# Minibinder substitutions against a Leifsonia 2TM effector protein

The starting design is an 89-residue minibinder with an N-terminal loop and two helices. It lies across a largely helical surface of its target, the SMODS and SLOG-associating 2TM effector domain-containing protein from Leifsonia, possibly represented here by one domain. All structures and effects on binding are computed estimates, not measurements.

Target sequence: MEMDYPGMLTTVIGSTFAASVGAYLSARFGSRQRERAEANELRRSTANLLIERLADLKALLRSAEHTRDVSVWRATIEATYDAFDDARHRLPPRLRHVKRSLRYAIGEATALSFVDHWRSGDDDSDGMADYNYRWTTYAIDFVDVVTDSIRRWRDSDARVADKVKVPDFDAWLRETERYVPGGSATDRK

Starting binder sequence: MRRRRNALFDLRNPDLSDEEVLEDVDFIVKFLIEIVKMRKDDVEELKNDEDADDEEVESEIRLYRRFLRRAKKVLKILAKIVERIERRR

The two are predicted to dock like this:
Amino acid sequence: MEMDYPGMLTTVIGSTFAASVGAYLSARFGSRQRERAEANELRRSTANLLIERLADLKALLRSAEHTRDVSVWRATIEATYDAFDDARHRLPPRLRHVKRSLRYAIGEATALSFVDHWRSGDDDSDGMADYNYRWTTYAIDFVDVVTDSIRRWRDSDARVADKVKVPDFDAWLRETERYVPGGSATDRK
Amino acid sequence: MRRRRNALFDLRNPDLSDEEVLEDVDFIVKFLIEIVKMRKDDVEELKNDEDADDEEVESEIRLYRRFLRRAKKVLKILAKIVERIERRR
């Protein structure tokens, strides 16, 4: 049984080229799948940390017995802000404002609620009325809205995860017809 | 529910003693000071961030100044509360 050397050589070369092309394509597809899986895992672990920090912040906002220690407040707020800073470049563009929005919500809604009569029309002379409870409630509700958006980002398909968004706190107050402090409404710009 | 339901700010509650009110005032002052420090540090970091958009920097500075103005109003209200308590003694 005698084999044709030119035919064998042509067959071997052709077979080697096809195998090399197939190996290249397989490696390229496998590498792309691995990169996608790693990016999805990073997104999920990042989101889970942010959700945990937001849960700690919400618990602090809800607990009167634990609110009298300024060092606990500082540590909880700083841990939340640091987590969002560390995650900033991994967040969808429409979620990158969240640290700023939380800072606004906490500062304006929880710490400054004594000036709650701003544009409210209330006749409360010292600004300590039931309105103060609404601002604290608004901060808690906004933390929940942010948490829900981070969950959607975590659970979204990779193709649409970057489209997840949340309004900033001031826009959220307007969109949900909650009170917006008057007089200086345009100062936010 | 306790008379202090998630509300550090219910200083008009008639069930609060003058001492409880002053305790709440002390916390609010300390809390505002810490928030001011944190906001100031954040603004300074943003000013030095070469990747920050100029409009974002301007917005953050404006929000910081508004926060300071409002914190000053809160401190004035708290001072009136302390003064009323001191007059009762």

On binder helix 1, Phe27, Phe31 and Met38 cover target Val70, Trp73, Ile77 and Tyr81. On helix 2, Phe67 and Val74 meet target Gly107, Leu112 and Phe114. Salt bridges link binder Asp24, Asp42, Glu56 and Glu60 to basic target residues.

## 1. p.Leu63Trp

The prediction for p.Leu63Trp is a loss in complex formation. Binder Leu63, in helix 2, has no steady target contact, yet with tryptophan the binder cannot be placed reliably. The bulky ring may fit poorly here.

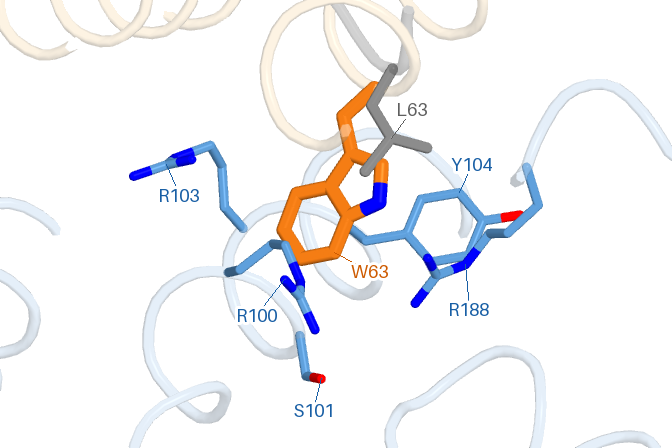
p.Leu63Trp overlaid on the earlier pose near target Arg100 and Tyr104, with the old side chain gray, the new one orange and target residues blue. Throughout, dashed lines are the polar contacts of just the one model drawn; the text follows the consensus of the predictions, so the two can differ.

## 2. p.Phe27Val

Weaker binding is computed for p.Phe27Val. The helix 1 phenylalanine rests against target Arg68, Val70 and Trp73, whereas the valine candidate has no dependable pose. Valine is probably too short to cover this patch.

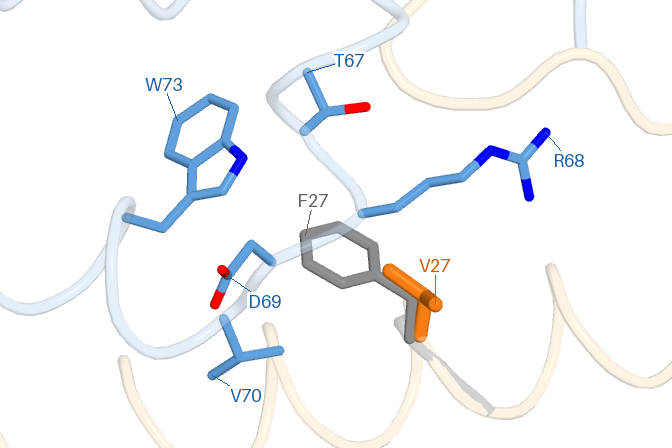
p.Phe27Val with target Arg68, Val70 and Trp73.

## 3. p.Ala7Tyr and p.Lys30Tyr

The candidate with p.Ala7Tyr and p.Lys30Tyr is predicted to be affinity-lowering. Binder Ala7 in the loop only grazes target Tyr133, as Lys30 in helix 1 does target Val70. The new rings leave the pose uncertain, and either could be responsible.

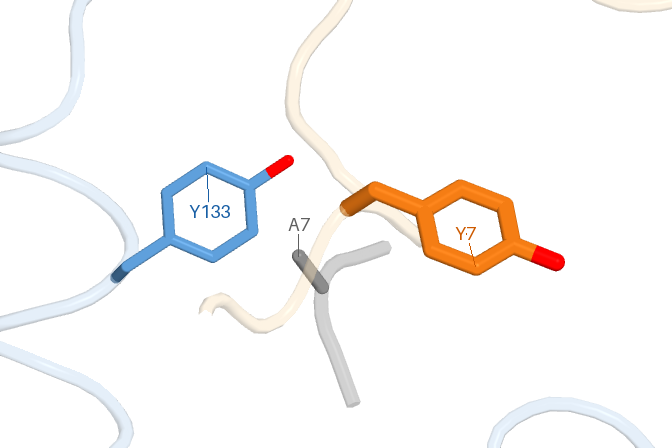
p.Ala7Tyr overlaid on the earlier pose beside target Tyr133.

## 4. p.Arg5Tyr and p.Leu32Asn

With p.Arg5Tyr and p.Leu32Asn, the modelled binder seems to bind less strongly than the best design so far. Its loop residue Arg5 and helix 1 residue Leu32 only brush target Tyr133 and Ala111, respectively. Such light contacts do not explain why no clear pose remains.

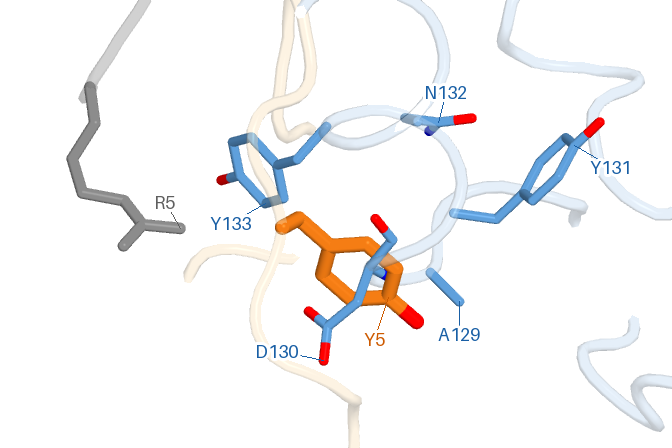
p.Arg5Tyr overlaid on the earlier pose near target Asn132 and Tyr133.

## 5. p.Asp24Asn

Applied to the best design so far, p.Asp24Asn disfavors predicted binding. The helix 1 aspartate forms a salt bridge with target Arg68, while asparagine gives no reliable pose. Their shapes are similar, which suggests that the charge matters.

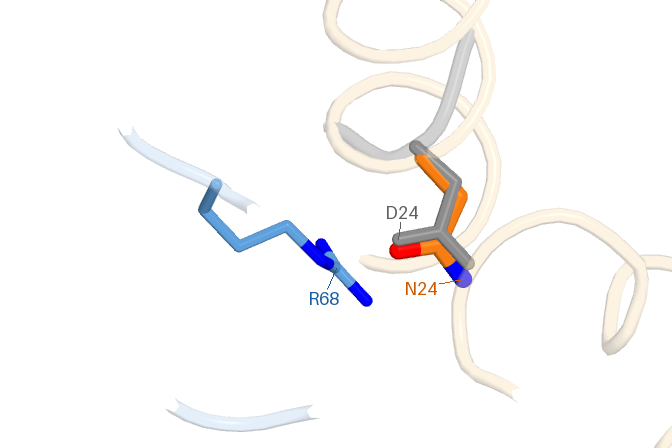
p.Asp24Asn beside target Arg68.

## 6. p.Ala7Asn and p.Ile35Leu

Consider p.Ala7Asn with p.Ile35Leu: predicted affinity is raised. Binder residue 7 goes from grazing target Tyr133 to packing against Asn132, and helix 1 residue 35 trades a light touch on target Ile77 for packing against Ile106. The pose shifts, and binder Glu60 and Arg66 lose contacts. Closer packing at either site may outweigh this, and both substitutions are carried forward.

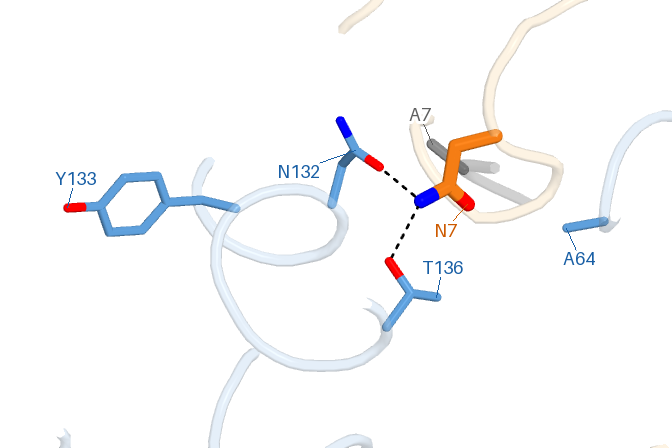
p.Ala7Asn with target Asn132 and Tyr133.

## 7. p.Asp10Asn, p.Phe67His and p.Leu78Asp

For p.Asp10Asn, p.Phe67His and p.Leu78Asp, the predicted consequence is a large loss. Beforehand, binder Asp10 in the loop meets target Asn132, Phe67 lies against target Gly107, and Leu78 in helix 2 has no steady partner. Afterward the pose is unresolved. Making two hydrophobic helix positions polar could hurt both packing and folding, but no substitution is isolated.

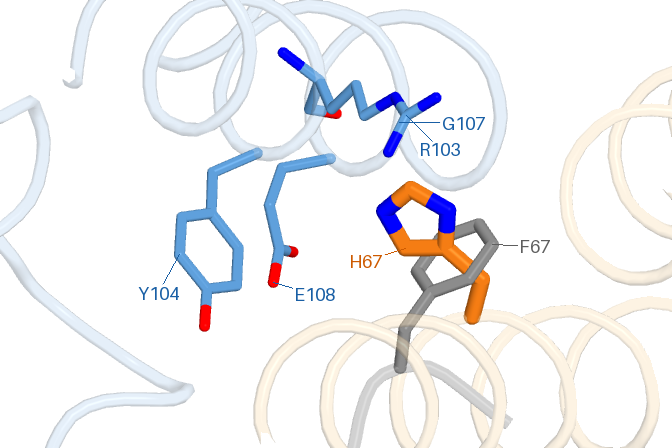
p.Phe67His with target Gly107 and Glu108.

## 8. p.Phe67Trp

Much weaker binding is computed for p.Phe67Trp, with no trustworthy pose. Target Gly107 has no side chain, so the binder's phenyl ring can lie close to the target helix. The wider indole may not fit that space.

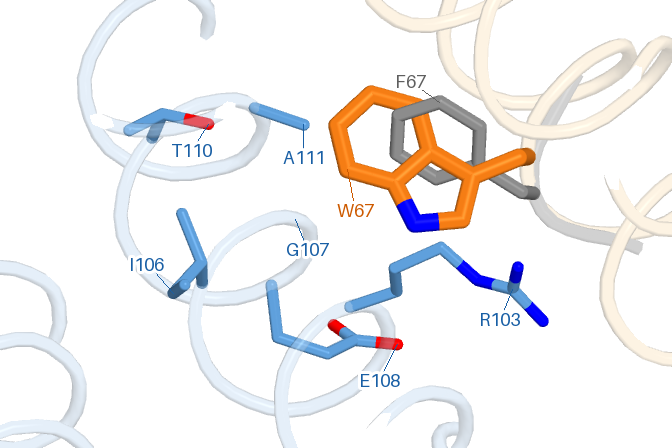
p.Phe67Trp with target Arg103, Gly107 and Ala111.

## 9. p.Arg70Lys

The p.Arg70Lys candidate is predicted to be affinity-enhancing. In helix 2, lysine keeps arginine's salt bridge to target Glu108 but gives up its packing against Ala111 and Leu112. The pose shifts, perhaps helped by the slimmer side chain, though these contacts alone do not explain the gain. This becomes the best design so far.

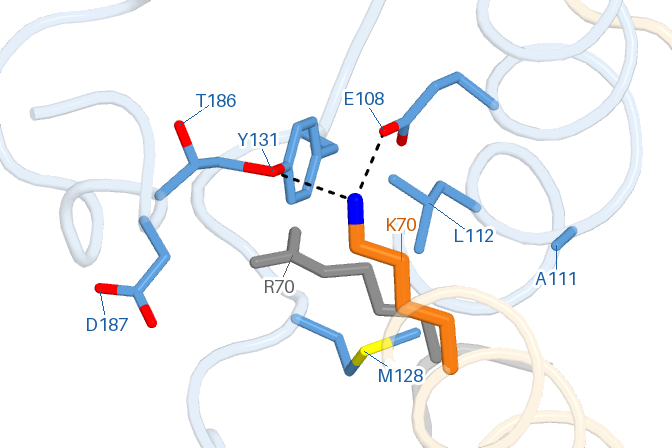
p.Arg70Lys with target Glu108, Ala111 and Leu112.

## 10. p.Asn7Ala, p.Arg12Asn and p.Lys30Glu

It seems from the prediction that p.Asn7Ala, p.Arg12Asn and p.Lys30Glu together bind less strongly than the best design so far. In the current pose, binder loop residues Asn7 and Arg12 both hydrogen-bond to target His117. Ala7 makes only glancing contacts, and Asn12 keeps just the packing against target Trp118. Binder Glu30 moves closer to target Val70, but the looser loop may outweigh that.

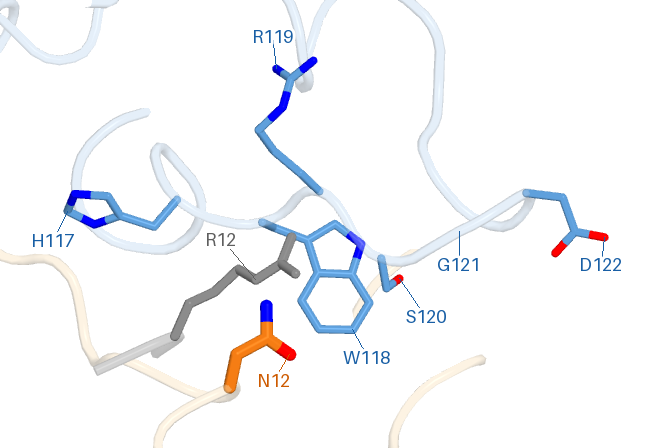
p.Arg12Asn with target His117 and Trp118.

## 11. p.Glu34Asp and p.Leu35Glu

Together, p.Glu34Asp and p.Leu35Glu strongly disfavor modelled binding. On helix 1, Glu34 packs against target Val70 and pairs with Arg74, while Leu35 now skims target Ile77. No convincing pose survives. The shorter acid may not reach its partner, or the new charge may be unwelcome beside a hydrophobic surface.

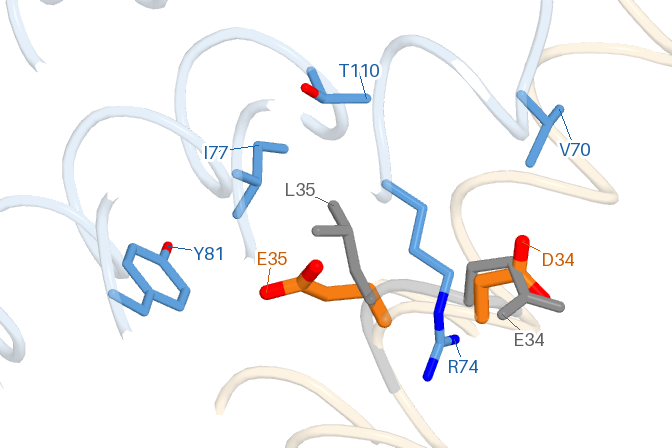
p.Leu35Glu and p.Glu34Asp overlaid on the earlier pose near target Val70, Arg74 and Ile77.

## 12. p.Phe31Leu

With p.Phe31Leu, predicted affinity is neither clearly raised nor lowered. The helix 1 side chain stays against target Trp73 and exchanges Ile77 for Thr110. An aliphatic group apparently serves about as well as a ring here. The substitution is not adopted at this step.

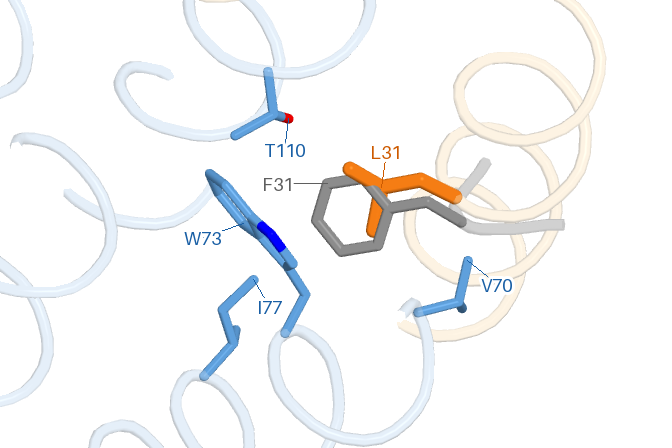
p.Phe31Leu with target Trp73, Ile77 and Thr110.

## 13. p.Glu56Asp and p.Leu63Ile

The computed result of p.Glu56Asp with p.Leu63Ile is a loss in complex formation. In helix 2, the shorter Asp56 drops the salt bridge to target Arg88 and only brushes Arg100. Binder Leu63 by now packs against target Arg100, but isoleucine does not, and the pose shifts. Either lost contact could account for the result.

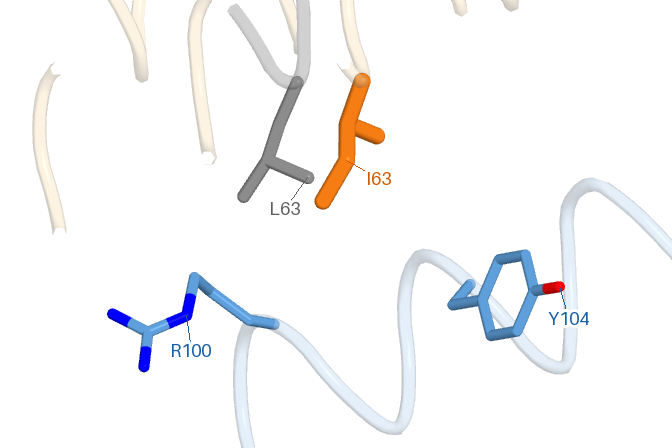
p.Leu63Ile with target Arg100 and Tyr104.

## 14. p.Lys30Glu, p.Phe31Leu and p.Glu45Lys

Tighter binding is computed for p.Lys30Glu, p.Phe31Leu and p.Glu45Lys. Binder Glu30 settles against target Val70, and Leu31 keeps target Trp73 while releasing Ile77. Residue 45 in helix 1, previously without a steady partner, now forms a salt bridge with target Asp82. The pose shifts, and binder Lys70 loses its bridge to target Glu108. The new charge pair is a plausible contributor but is not tested alone. All three substitutions are kept.

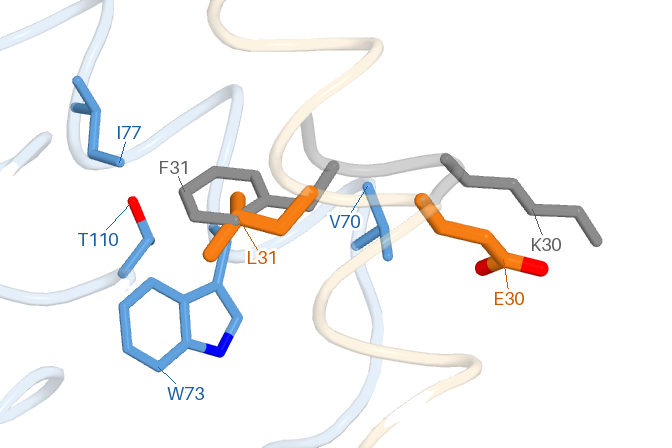
p.Phe31Leu and p.Lys30Glu with target Val70 and Trp73.

## 15. p.Asp24Leu

The p.Asp24Leu candidate is modelled as affinity-lowering. Leucine packs against target Arg68 but cannot replace the salt bridge, and binder Arg5 and Met38 also lose contacts. As with asparagine, the missing negative charge is the likely cause.

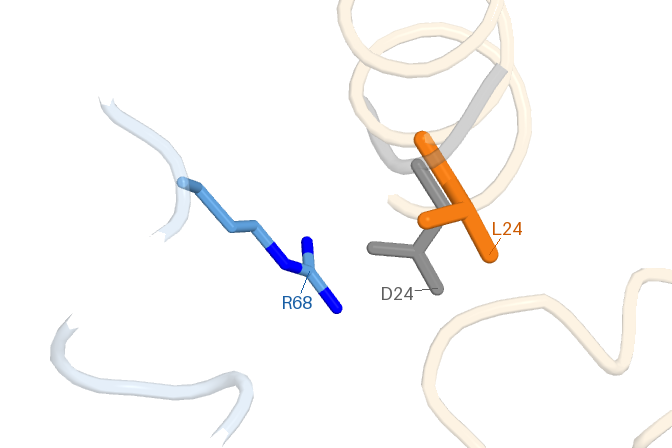
p.Asp24Leu beside target Arg68.

## 16. p.Arg66Lys and p.Val74Ala

With p.Arg66Lys and p.Val74Ala, the binder seems in the prediction to bind more strongly than the best design so far. Residue 66 of helix 2 has no steady target contact before or after. Further along, Ala74 meets target Phe114, where valine met Leu112 and Val115. Binder Leu32 and Glu34 gain packing, and Lys70 regains its bridge to target Glu108. The small alanine may let the helix settle, although its effect cannot be separated from that of Lys66. Both are carried forward.

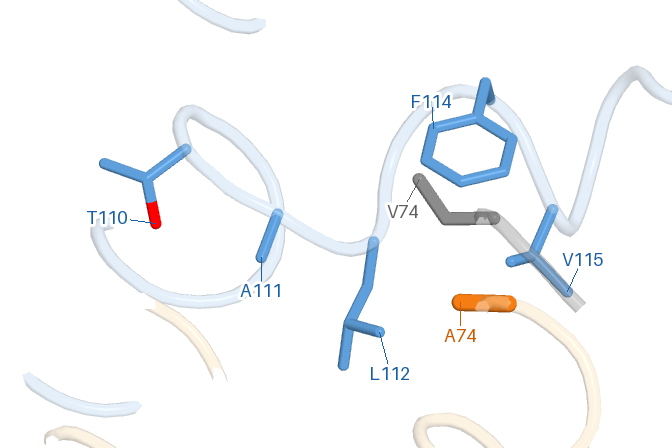
p.Val74Ala with target Leu112, Phe114 and Val115.

## 17. p.Arg12Ser

Applied alone, p.Arg12Ser favors predicted binding. Both side chains touch target Met128, but with serine the neighboring binder Leu11 also packs against target Phe114 and Met128. Binder Arg39 gains a hydrogen bond to the backbone of target Arg103, while Leu32 and Lys70 lose their recent gains. A small residue may let the loop lie closer in this pose, though the earlier candidate containing Asn12 shows no such benefit. Serine is kept.

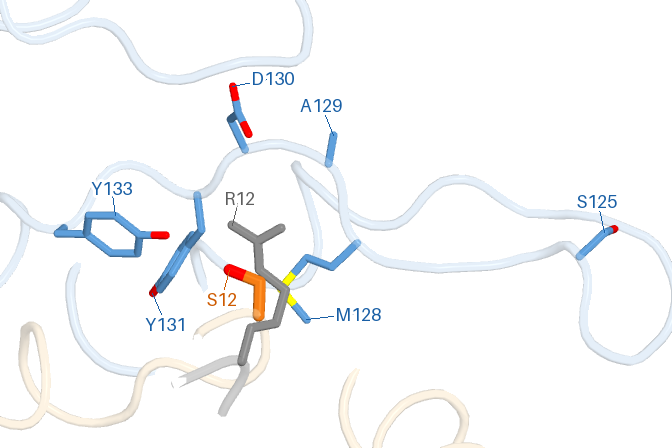
p.Arg12Ser with target Met128 and Tyr133.

## 18. p.Arg39Ala and p.Phe67Tyr

Consider p.Arg39Ala with p.Phe67Tyr: expected affinity is lowered. In helix 1, Ala39 still touches target Arg103 but loses arginine's hydrogen bond to that backbone and its salt bridge to Glu108. Binder Tyr67 bonds to the same backbone and keeps target Leu112, but leaves Gly107 and Glu108 for Arg103 and Tyr104. The lost charge pair or the displaced ring could be responsible.

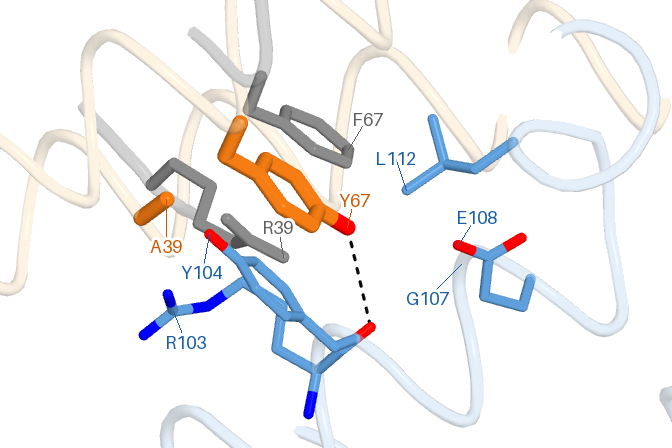
p.Phe67Tyr and p.Arg39Ala with target Arg103, Gly107 and Glu108.

## What the target favors

Candidate 17 is the best overall, with a confidently modelled interface and far better predicted binding than the start. It carries p.Ala7Asn, p.Arg12Ser, p.Lys30Glu, p.Phe31Leu, p.Ile35Leu, p.Glu45Lys, p.Arg66Lys, p.Arg70Lys and p.Val74Ala.

Final binder sequence: MRRRRNNLFDLSNPDLSDEEVLEDVDFIVELLIELVKMRKDDVEKLKNDEDADDEEVESEIRLYRKFLRKAKKALKILAKIVERIERRR

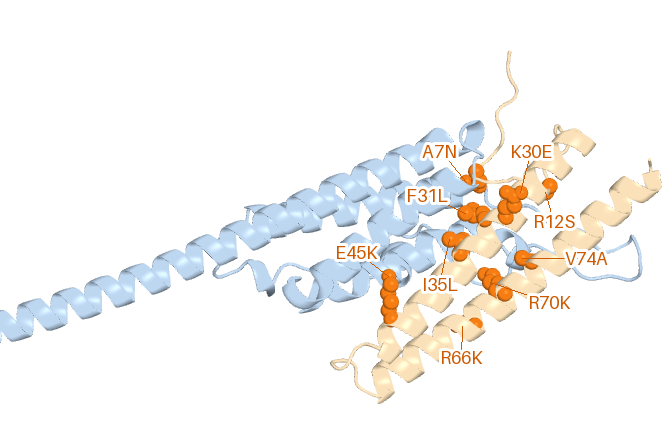
The final complex, with the target pale blue, the binder pale orange and side chains that differ from the start as orange spheres.

The predictions favor well-fitted hydrophobic side chains: binder Phe27 against target Val70 and Trp73, and Phe67 over target Gly107. Binder position 31 accepts leucine or phenylalanine. Binder Met38 covers target Ile77 and Tyr81, while Phe9, Leu11, Ala74, Ile77 and Leu78 surround target Phe114.

Around these patches, the models favor complementary charges, most clearly an acid at binder position 24 for target Arg68. The final design also pairs binder Asp42, Glu56 and Glu60 with the target's basic region of Arg88, Lys99, Arg100 and Arg103, and binder Lys45 with target Asp82 and Asp85. Lysine at binder position 70 and serine at 12 each improve predicted binding alone.

The predictions argue against neutralizing binder Asp24, shrinking Phe27 to valine, or placing tryptophan at 63 or 67. Less certainly, because these come with other substitutions, they disfavor shortening the binder's acids at 34 and 56, charging position 35, and removing Arg39.